Interviewer: The surface this nanobody covers is a stretch of strands and loops on a bacterial sulfur carrier protein, with exposed hydrophobic side chains and several charges. Numbering runs sequentially along each chain, not by an antibody scheme.

The target is: MKLRINGEIREFENNLTNVSELLSALKINSRFVAVELNGKVIYKEDFDKTLIKEGDKVEVVSFVGGG

The starting nanobody is: QVQLQESGGGLVQAGGSLRLSCAASGRTSSLLIIGWFRQAPGKEREFVAAILPALDEPYDADSVKGRFAISRDNAKNTVYLQMNSLKPEDTAVYYCAAIDRDERKSLSVPWSYWGQGTQVTVSS

Co-folded model of the target and the binder:
């Protein structure tokens, strides 16, 4: 699956179903994350039910640094 | 360009309350996240709270959960931090900060803009 992540094309070996799976694939484990899918900001409570598809444009920010 | 100006700091007794304000000016429509950090003497700067303006969705650090509340006045481009049940451990310089949308951002972007800070001192 290929997605545009923060303006750059990223390829994932497995197809990802939803925003939660994408965040796991990006190794983002913090609850302090903002996601915009195809120009729409996604509520955190909707991450696991917001579907993604080939070629989607995603802006992702992990805004609290973790060690 | 964006400028952030904090206000509302001061001296308060333990158990008291303060409300900090952060006025944003300039190209504020590009801001993705606005929030607060604090730094106590001799300690690392730590995250306190943030809000996503598009959703009015707040976030807070566990250390202040239930005591501090972040909110926003959309009409004034101003973010507030209501601080209740203050403790001496809350004594710090509080900084407003913001993340700007950037087409070439990494997944973990630096906070783009910082205010000068406002001192909060909680006496026992």
């Amino acid at each position: 699956m290929k997605l545009r992540i923060n303006g750059e094309i990223r390829e994932f070996e497995n197809n990802l179903t939803n925003v939660s799976e994408l965040l796991s694939a990006l190794k983002i484990n913090s609850r302090f994350v903002a996601v915009e899918l195809n120009g729409k900001v996604i509520y955190k409570e909707d991450f696991d039910k917001t579907l993604i598809k080939e070629g989607d444009k995603v802006e992702v920010v992990s805004f609290v640094g973790g060690g | 360009q964006v400028q952030l100006q904090e206000s509302g700091g001061g001296l308060v007794q333990a158990g008291g309350s303060l409300r900090l304000s952060c006025a944003a000016s300039g190209r504020t429509s590009s801001l993705l996240i606005i929030g607060w950090f604090r730094q106590a003497p001799g300690k690392e700067r730590e995250f306190v709270a943030a809000i996503l303006p598009a959703l009015d969705e707040p976030y807070d650090a566990d250390s202040v959960k239930g005591r501090f509340a972040i909110s926003r006045d959309n009409a004034k481009n101003t973010v507030y931090l209501q601080m209740n049940s203050l403790k001496p451990e809350d004594t710090a310089v509080y900084y407003c900060a913001a993340i700007d949308r950037d087409e070439r951002k990494s997944l973990s972007v630096p906070w783009s803009y910082w205010g000068q800070g406002t001192q909060v001192t909680v006496s026992s």

How do they meet?

Designer: Binder Ile33, Phe47, Ala50, Leu52, Tyr59, Ile99 and Trp111 gather around target Phe63. Binder Asp62 and Arg101 form salt bridges with target Arg31 and Glu36, respectively. All structures and outcomes here are computed predictions about the interface, not measurements.

Interviewer: Do E57D and Y59W, in CDR2, improve recognition of the target?

Designer: Yes, predicted recognition improves, and this becomes the running best. Binder Glu57 only grazed the target, whereas the shorter Asp57 rests on target Tyr43 and makes a salt bridge and a backbone hydrogen bond with Lys44, despite the like charge of Glu45 nearby. Binder Trp59 keeps the tyrosine's packing against target Phe32, Lys44 and Phe63 and adds a hydrogen bond to the Arg31 backbone. Either mutation could account for the gain.

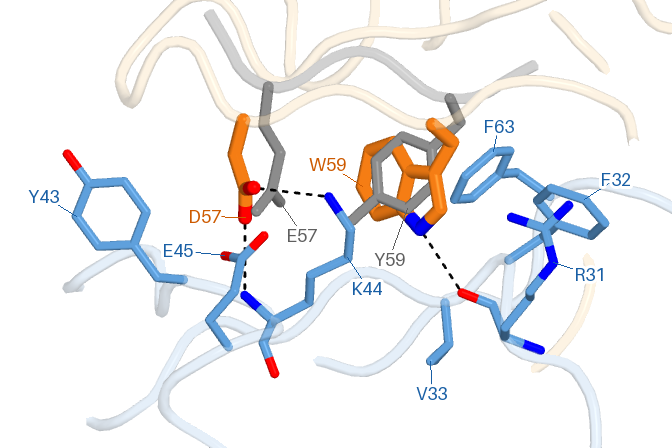
Y59W and E57D, with old side chains gray, new ones orange, and target residues including Arg31, Lys44 and Phe63 blue. Only one of the repeated predictions is pictured each time, with dashes for its possible hydrogen bonds; only those that persist from model to model count as bonds in the text.

Interviewer: Sort W59Y with W111F: stronger binder, weaker binder, or no change?

Designer: A weaker binder, as modelled. In CDR3, Phe111 still touches target Phe63 but lacks the ring NH that tryptophan offers to its backbone. Binder Tyr59 bonds to the backbone of target Val33 instead of Arg31. The tryptophans may supply more than aromatic bulk.

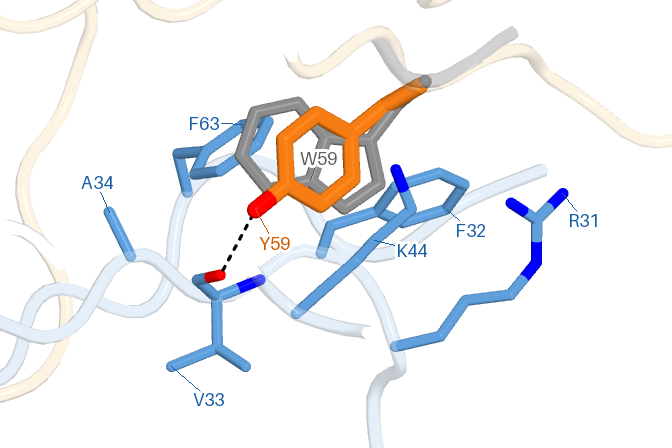
W59Y beside target Arg31, Phe32, Val33 and Phe63.

Interviewer: Is D57Y with R101K favourable or unfavourable for binding?

Designer: Unfavourable, the prediction says. Binder Tyr57 stays against target Tyr43 but gives up both polar links to Lys44. In CDR3, Lys101 loses the arginine's salt bridge to target Glu36, so charge pairing suffers at both sites.

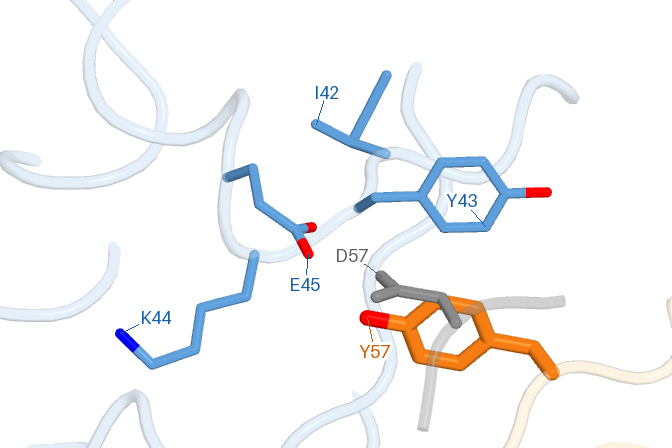
D57Y beside target Tyr43, Lys44 and Glu45.

Interviewer: Rate L52Y with L107Y: helps, hurts, or neutral?

Designer: It hurts predicted binding. In CDR2, Tyr52 reaches target Ala34 as well as Val41. In CDR3, Tyr107 keeps the backbone pairing with target Ser62 but leaves Leu26 and Val60 for Ile28. That aliphatic patch may accommodate a large ring poorly.

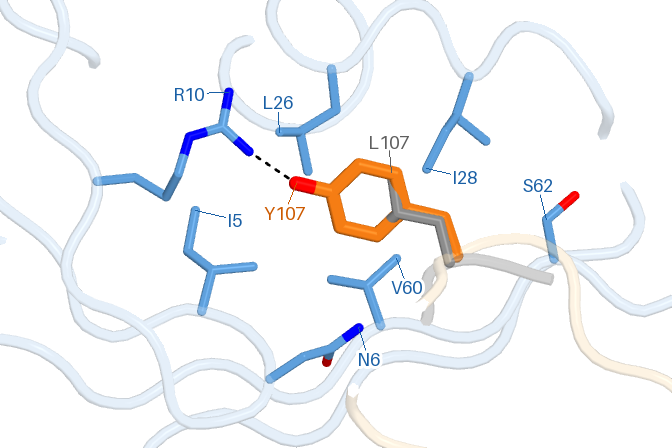
L107Y beside target Leu26, Ile28, Val60 and Ser62.

Interviewer: Characterise the effect of L32F, I33Y, L52G and L55F together.

Designer: Very unfavourable: modelled binding suffers greatly. In the running best, Ile33 in CDR1 lies against target Ala34 and Phe63, while binder Leu52 and Leu55 cover target Val41. The variant cannot be placed reliably, so crowding by the new rings and lost packing at the glycine are only guesses.

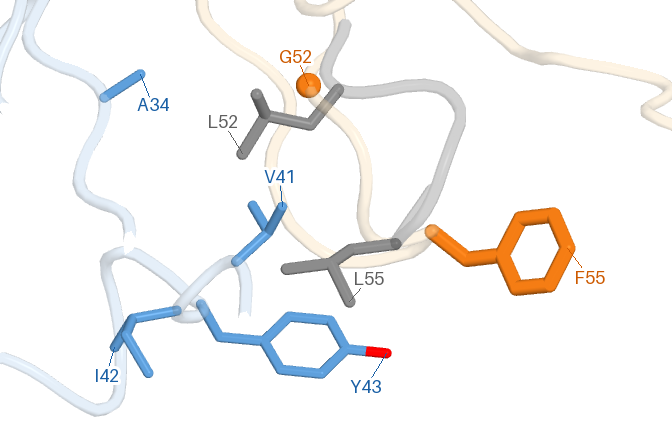
L55F and L52G, overlaid on the earlier pose, near target Val41, Ile42 and Tyr43.

Interviewer: Do L52M and D57I give better recognition?

Designer: No, computed recognition worsens. Binder Met52 touches target Val41 just as leucine did. Binder Ile57 retains target Tyr43, but its hydrocarbon side chain cannot replace the aspartate's polar bonds to Lys44. Nearby, binder Leu55 also loses its hold on target Ile42 and Tyr43.

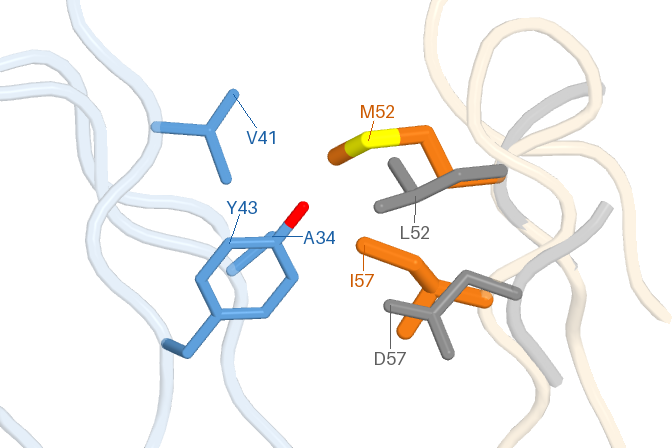
D57I and L52M near target Val41 and Tyr43, with the old binder overlaid on the new pose.

Interviewer: Which bin takes L107G with S108I: stronger, weaker, or no change?

Designer: Weaker, by prediction. Glycine removes the binder side chain that covered target Leu26 and Val60, and the backbone pairing with Ser62 goes too. Binder Ile108 now leans on target Ser62, apparently too little compensation.

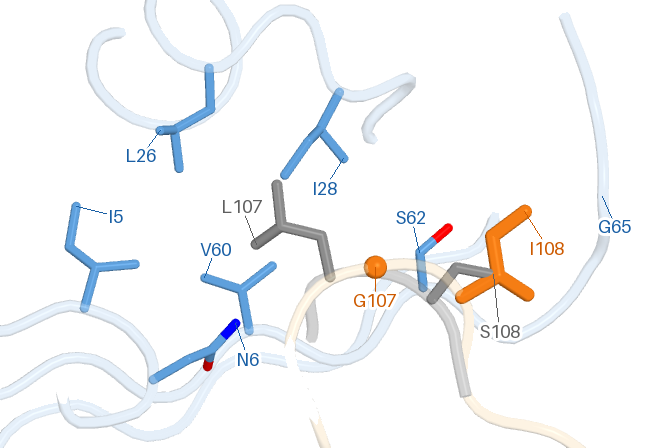
L107G and S108I beside target Leu26, Val60 and Ser62.

Interviewer: State whether combining L55I, W59I, L107R and W111V is favourable.

Designer: Strongly unfavourable in the model, with no dependable binding arrangement. The design removes two tryptophans that bonded to the target backbone and puts a charge where leucine met target Leu26 and Val60. No single mutation can be blamed.

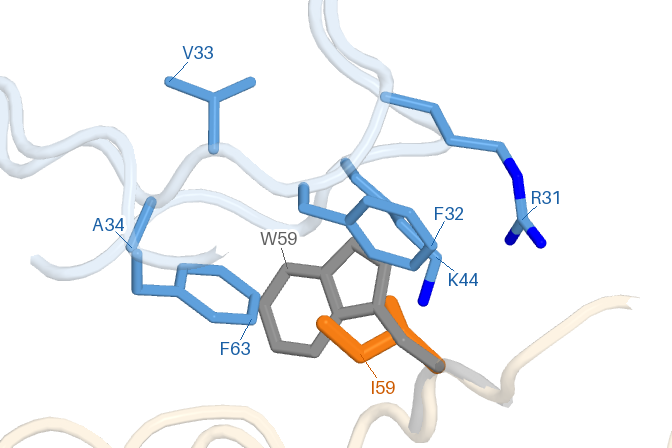
W59I, overlaid on the earlier pose, near target Arg31, Phe32 and Phe63.

Interviewer: Does L55K with W59D help, hurt, or do neither?

Designer: It is predicted to hurt badly. Binder Leu55 covered target Val41, Ile42 and Tyr43, and binder Trp59 lay against target Phe32 and Phe63. The new placement is uncertain, but burying charges against such nonpolar surfaces would probably be costly.

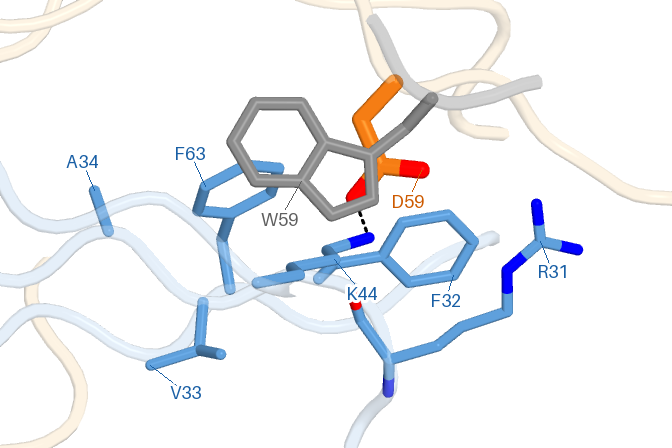
W59D with target Phe32, Lys44 and Phe63.

Interviewer: How would you characterise L55I with R101K?

Designer: Favourable: predicted binding improves, and both mutations join the running best. Binder Ile55 keeps target Val41 and Tyr43, including the backbone hydrogen bond, but releases Ile42. Binder Lys101 drops the bridge to target Glu36. Binder Asp57 no longer sits near the like charge of target Glu45, which might help, but the contacts do not clearly explain the gain.

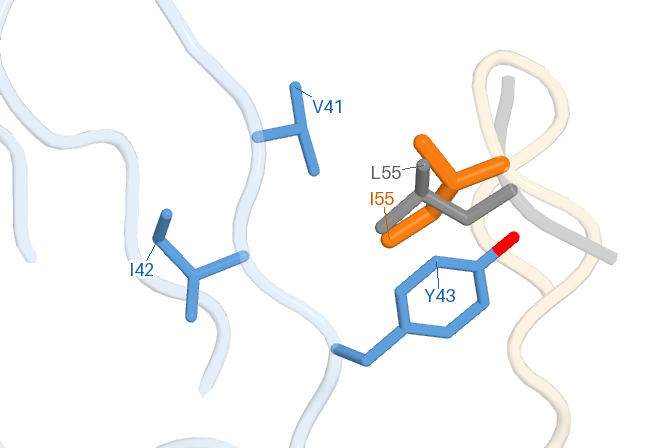
L55I beside target Val41, Ile42 and Tyr43.

Interviewer: Do L32D and L107I confer improved recognition?

Designer: No, modelled recognition worsens sharply. In CDR1, Leu32 rested on target Val61, which Asp32 hardly reaches. Binder Ile107 shifts from target Leu26 and Val60 to Ile28, keeping the backbone pairing with Ser62. A carboxylate beside valine is a plausible liability, though the two effects are not separated.

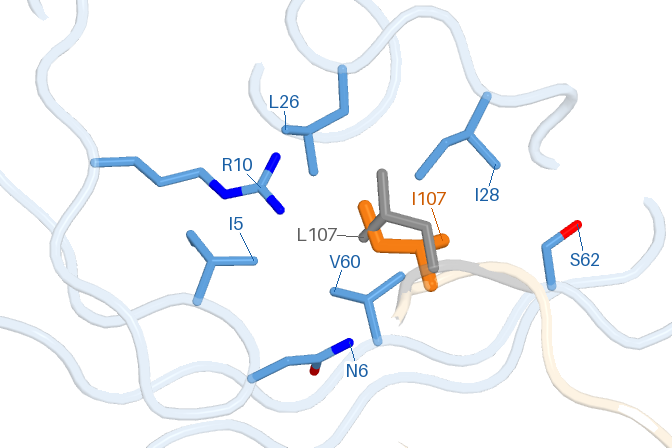
L107I beside target Leu26, Ile28, Val60 and Ser62.

Interviewer: Sort the design carrying A50E, I55K, R104E and W111F.

Designer: A much weaker binder is expected, and its position is unresolved. Before, binder Ala50 touched target Phe63 and binder Ile55 touched target Val41, both awkward places for a charge. Arg104 in CDR3 bridged to target Glu36 and lay against Glu59, so glutamate there could be repelled. Phe111 also removes a binder hydrogen bond donor.

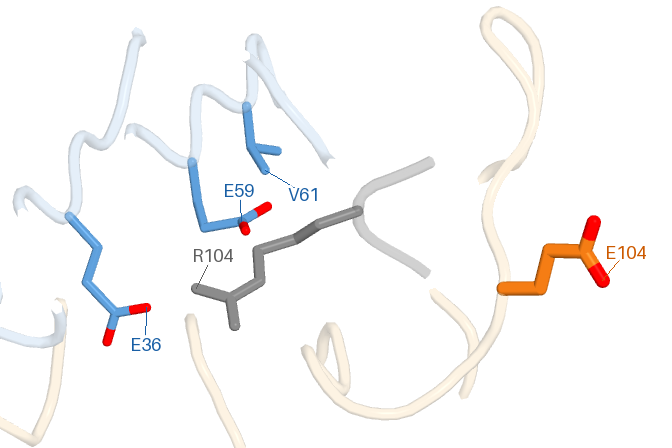
R104E, overlaid on the earlier pose, near target Glu36, Glu59 and Val61.

Interviewer: Are I55F and I99Y favourable or unfavourable together?

Designer: Highly unfavourable, as computed. Binder Ile55 sat on target Val41 and Tyr43, and Ile99 in CDR3 on target Phe63. Rings may be too bulky for these places, but there is no trustworthy structure to confirm it.

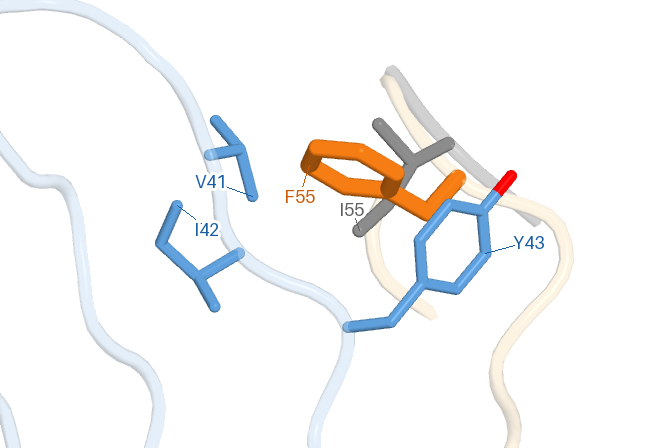
I55F, overlaid on the earlier pose, near target Val41 and Tyr43.

Interviewer: Rate S29D, L32Y, P58T and L107I as a set.

Designer: It helps predicted binding, and all four enter the running best. Binder Tyr32 keeps target Val61 and adds Ala34, while binder Ile107 now spans target Leu26, Ile28 and Val60. Binder Thr58 preserves proline's backbone bond to target Lys44, and binder Asp29 makes no lasting contact. Broader packing may outweigh two losses: binder Asp57's salt bridge to target Lys44 and binder Ile55's backbone bond to target Tyr43. Since L107I is tolerated here, L32D looks the likelier cause of the earlier drop.

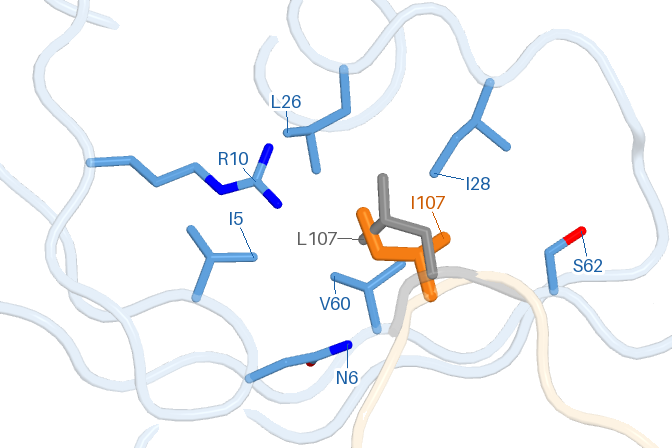
L107I among target Leu26, Ile28 and Val60.

Interviewer: Characterise D57T, T58P, W59Y and W111F in combination.

Designer: Unfavourable: expected binding suffers severely, and no convincing complex emerges. Binder Asp57, Trp59 and Trp111 bonded to the backbones of target Lys44, Arg31 and Phe63, respectively. Disturbing them together probably matters more than restoring binder Pro58, which earlier designs accommodate.

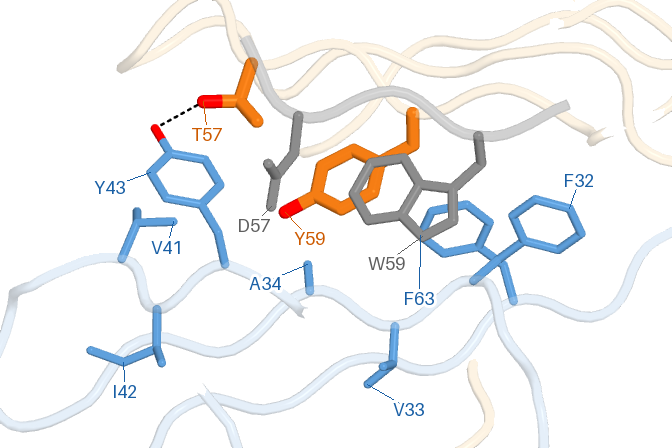
W59Y and D57T with target Phe32, Tyr43 and Phe63.

Interviewer: Does I99V with W111L improve recognition?

Designer: No, predicted recognition is far worse. Binder Ile99 only brushed the target in the running best, as does Val99. Binder Leu111 loses the hydrogen bond to target Phe63 and nearly all the packing, which suggests the missing tryptophan is the larger cost.

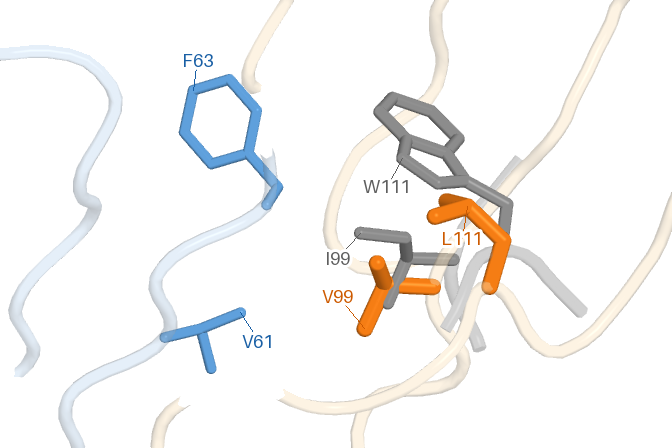
W111L and I99V beside target Val61 and Phe63.

Interviewer: Which design is best overall?

Designer: The one carrying S29D, L32Y, L55I, E57D, P58T, Y59W, R101K and L107I. Its predicted binding is far better than the start's, with moderate confidence in the modelled interface.

Its sequence is: QVQLQESGGGLVQAGGSLRLSCAASGRTDSLYIIGWFRQAPGKEREFVAAILPAIDDTWDADSVKGRFAISRDNAKNTVYLQMNSLKPEDTAVYYCAAIDKDERKSISVPWSYWGQGTQVTVSS

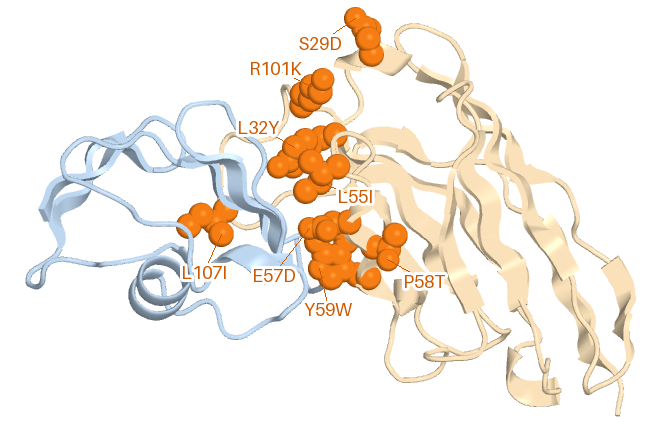
The whole final complex, with the target pale blue, the binder pale orange and side chains that differ from the start as orange spheres.

Interviewer: What does this target want from a binder?

Designer: The predictions favour a nonpolar enclosure for target Phe63, built from binder Ile33, Phe47, Ala50, Trp59 and Trp111, with both tryptophans also bonding to the target backbone. They favour branched aliphatic side chains at binder position 55, against target Val41 and Tyr43, and at binder position 107, against target Leu26 and Val60, where the backbone pairs with Ser62. Leucine or tyrosine at binder position 32 covers target Val61. The preferred polar partners are binder Asp57 for target Lys44, binder Asp62 for target Arg31, and binder Arg104 for target Glu36.

They disfavour charges at binder positions 32, 50, 55, 59 and 107, rings at 52, 55, 99 and 107, glycine at 107, and replacing Asp57 or either tryptophan. Because every design changes several residues, each of these preferences remains an inference.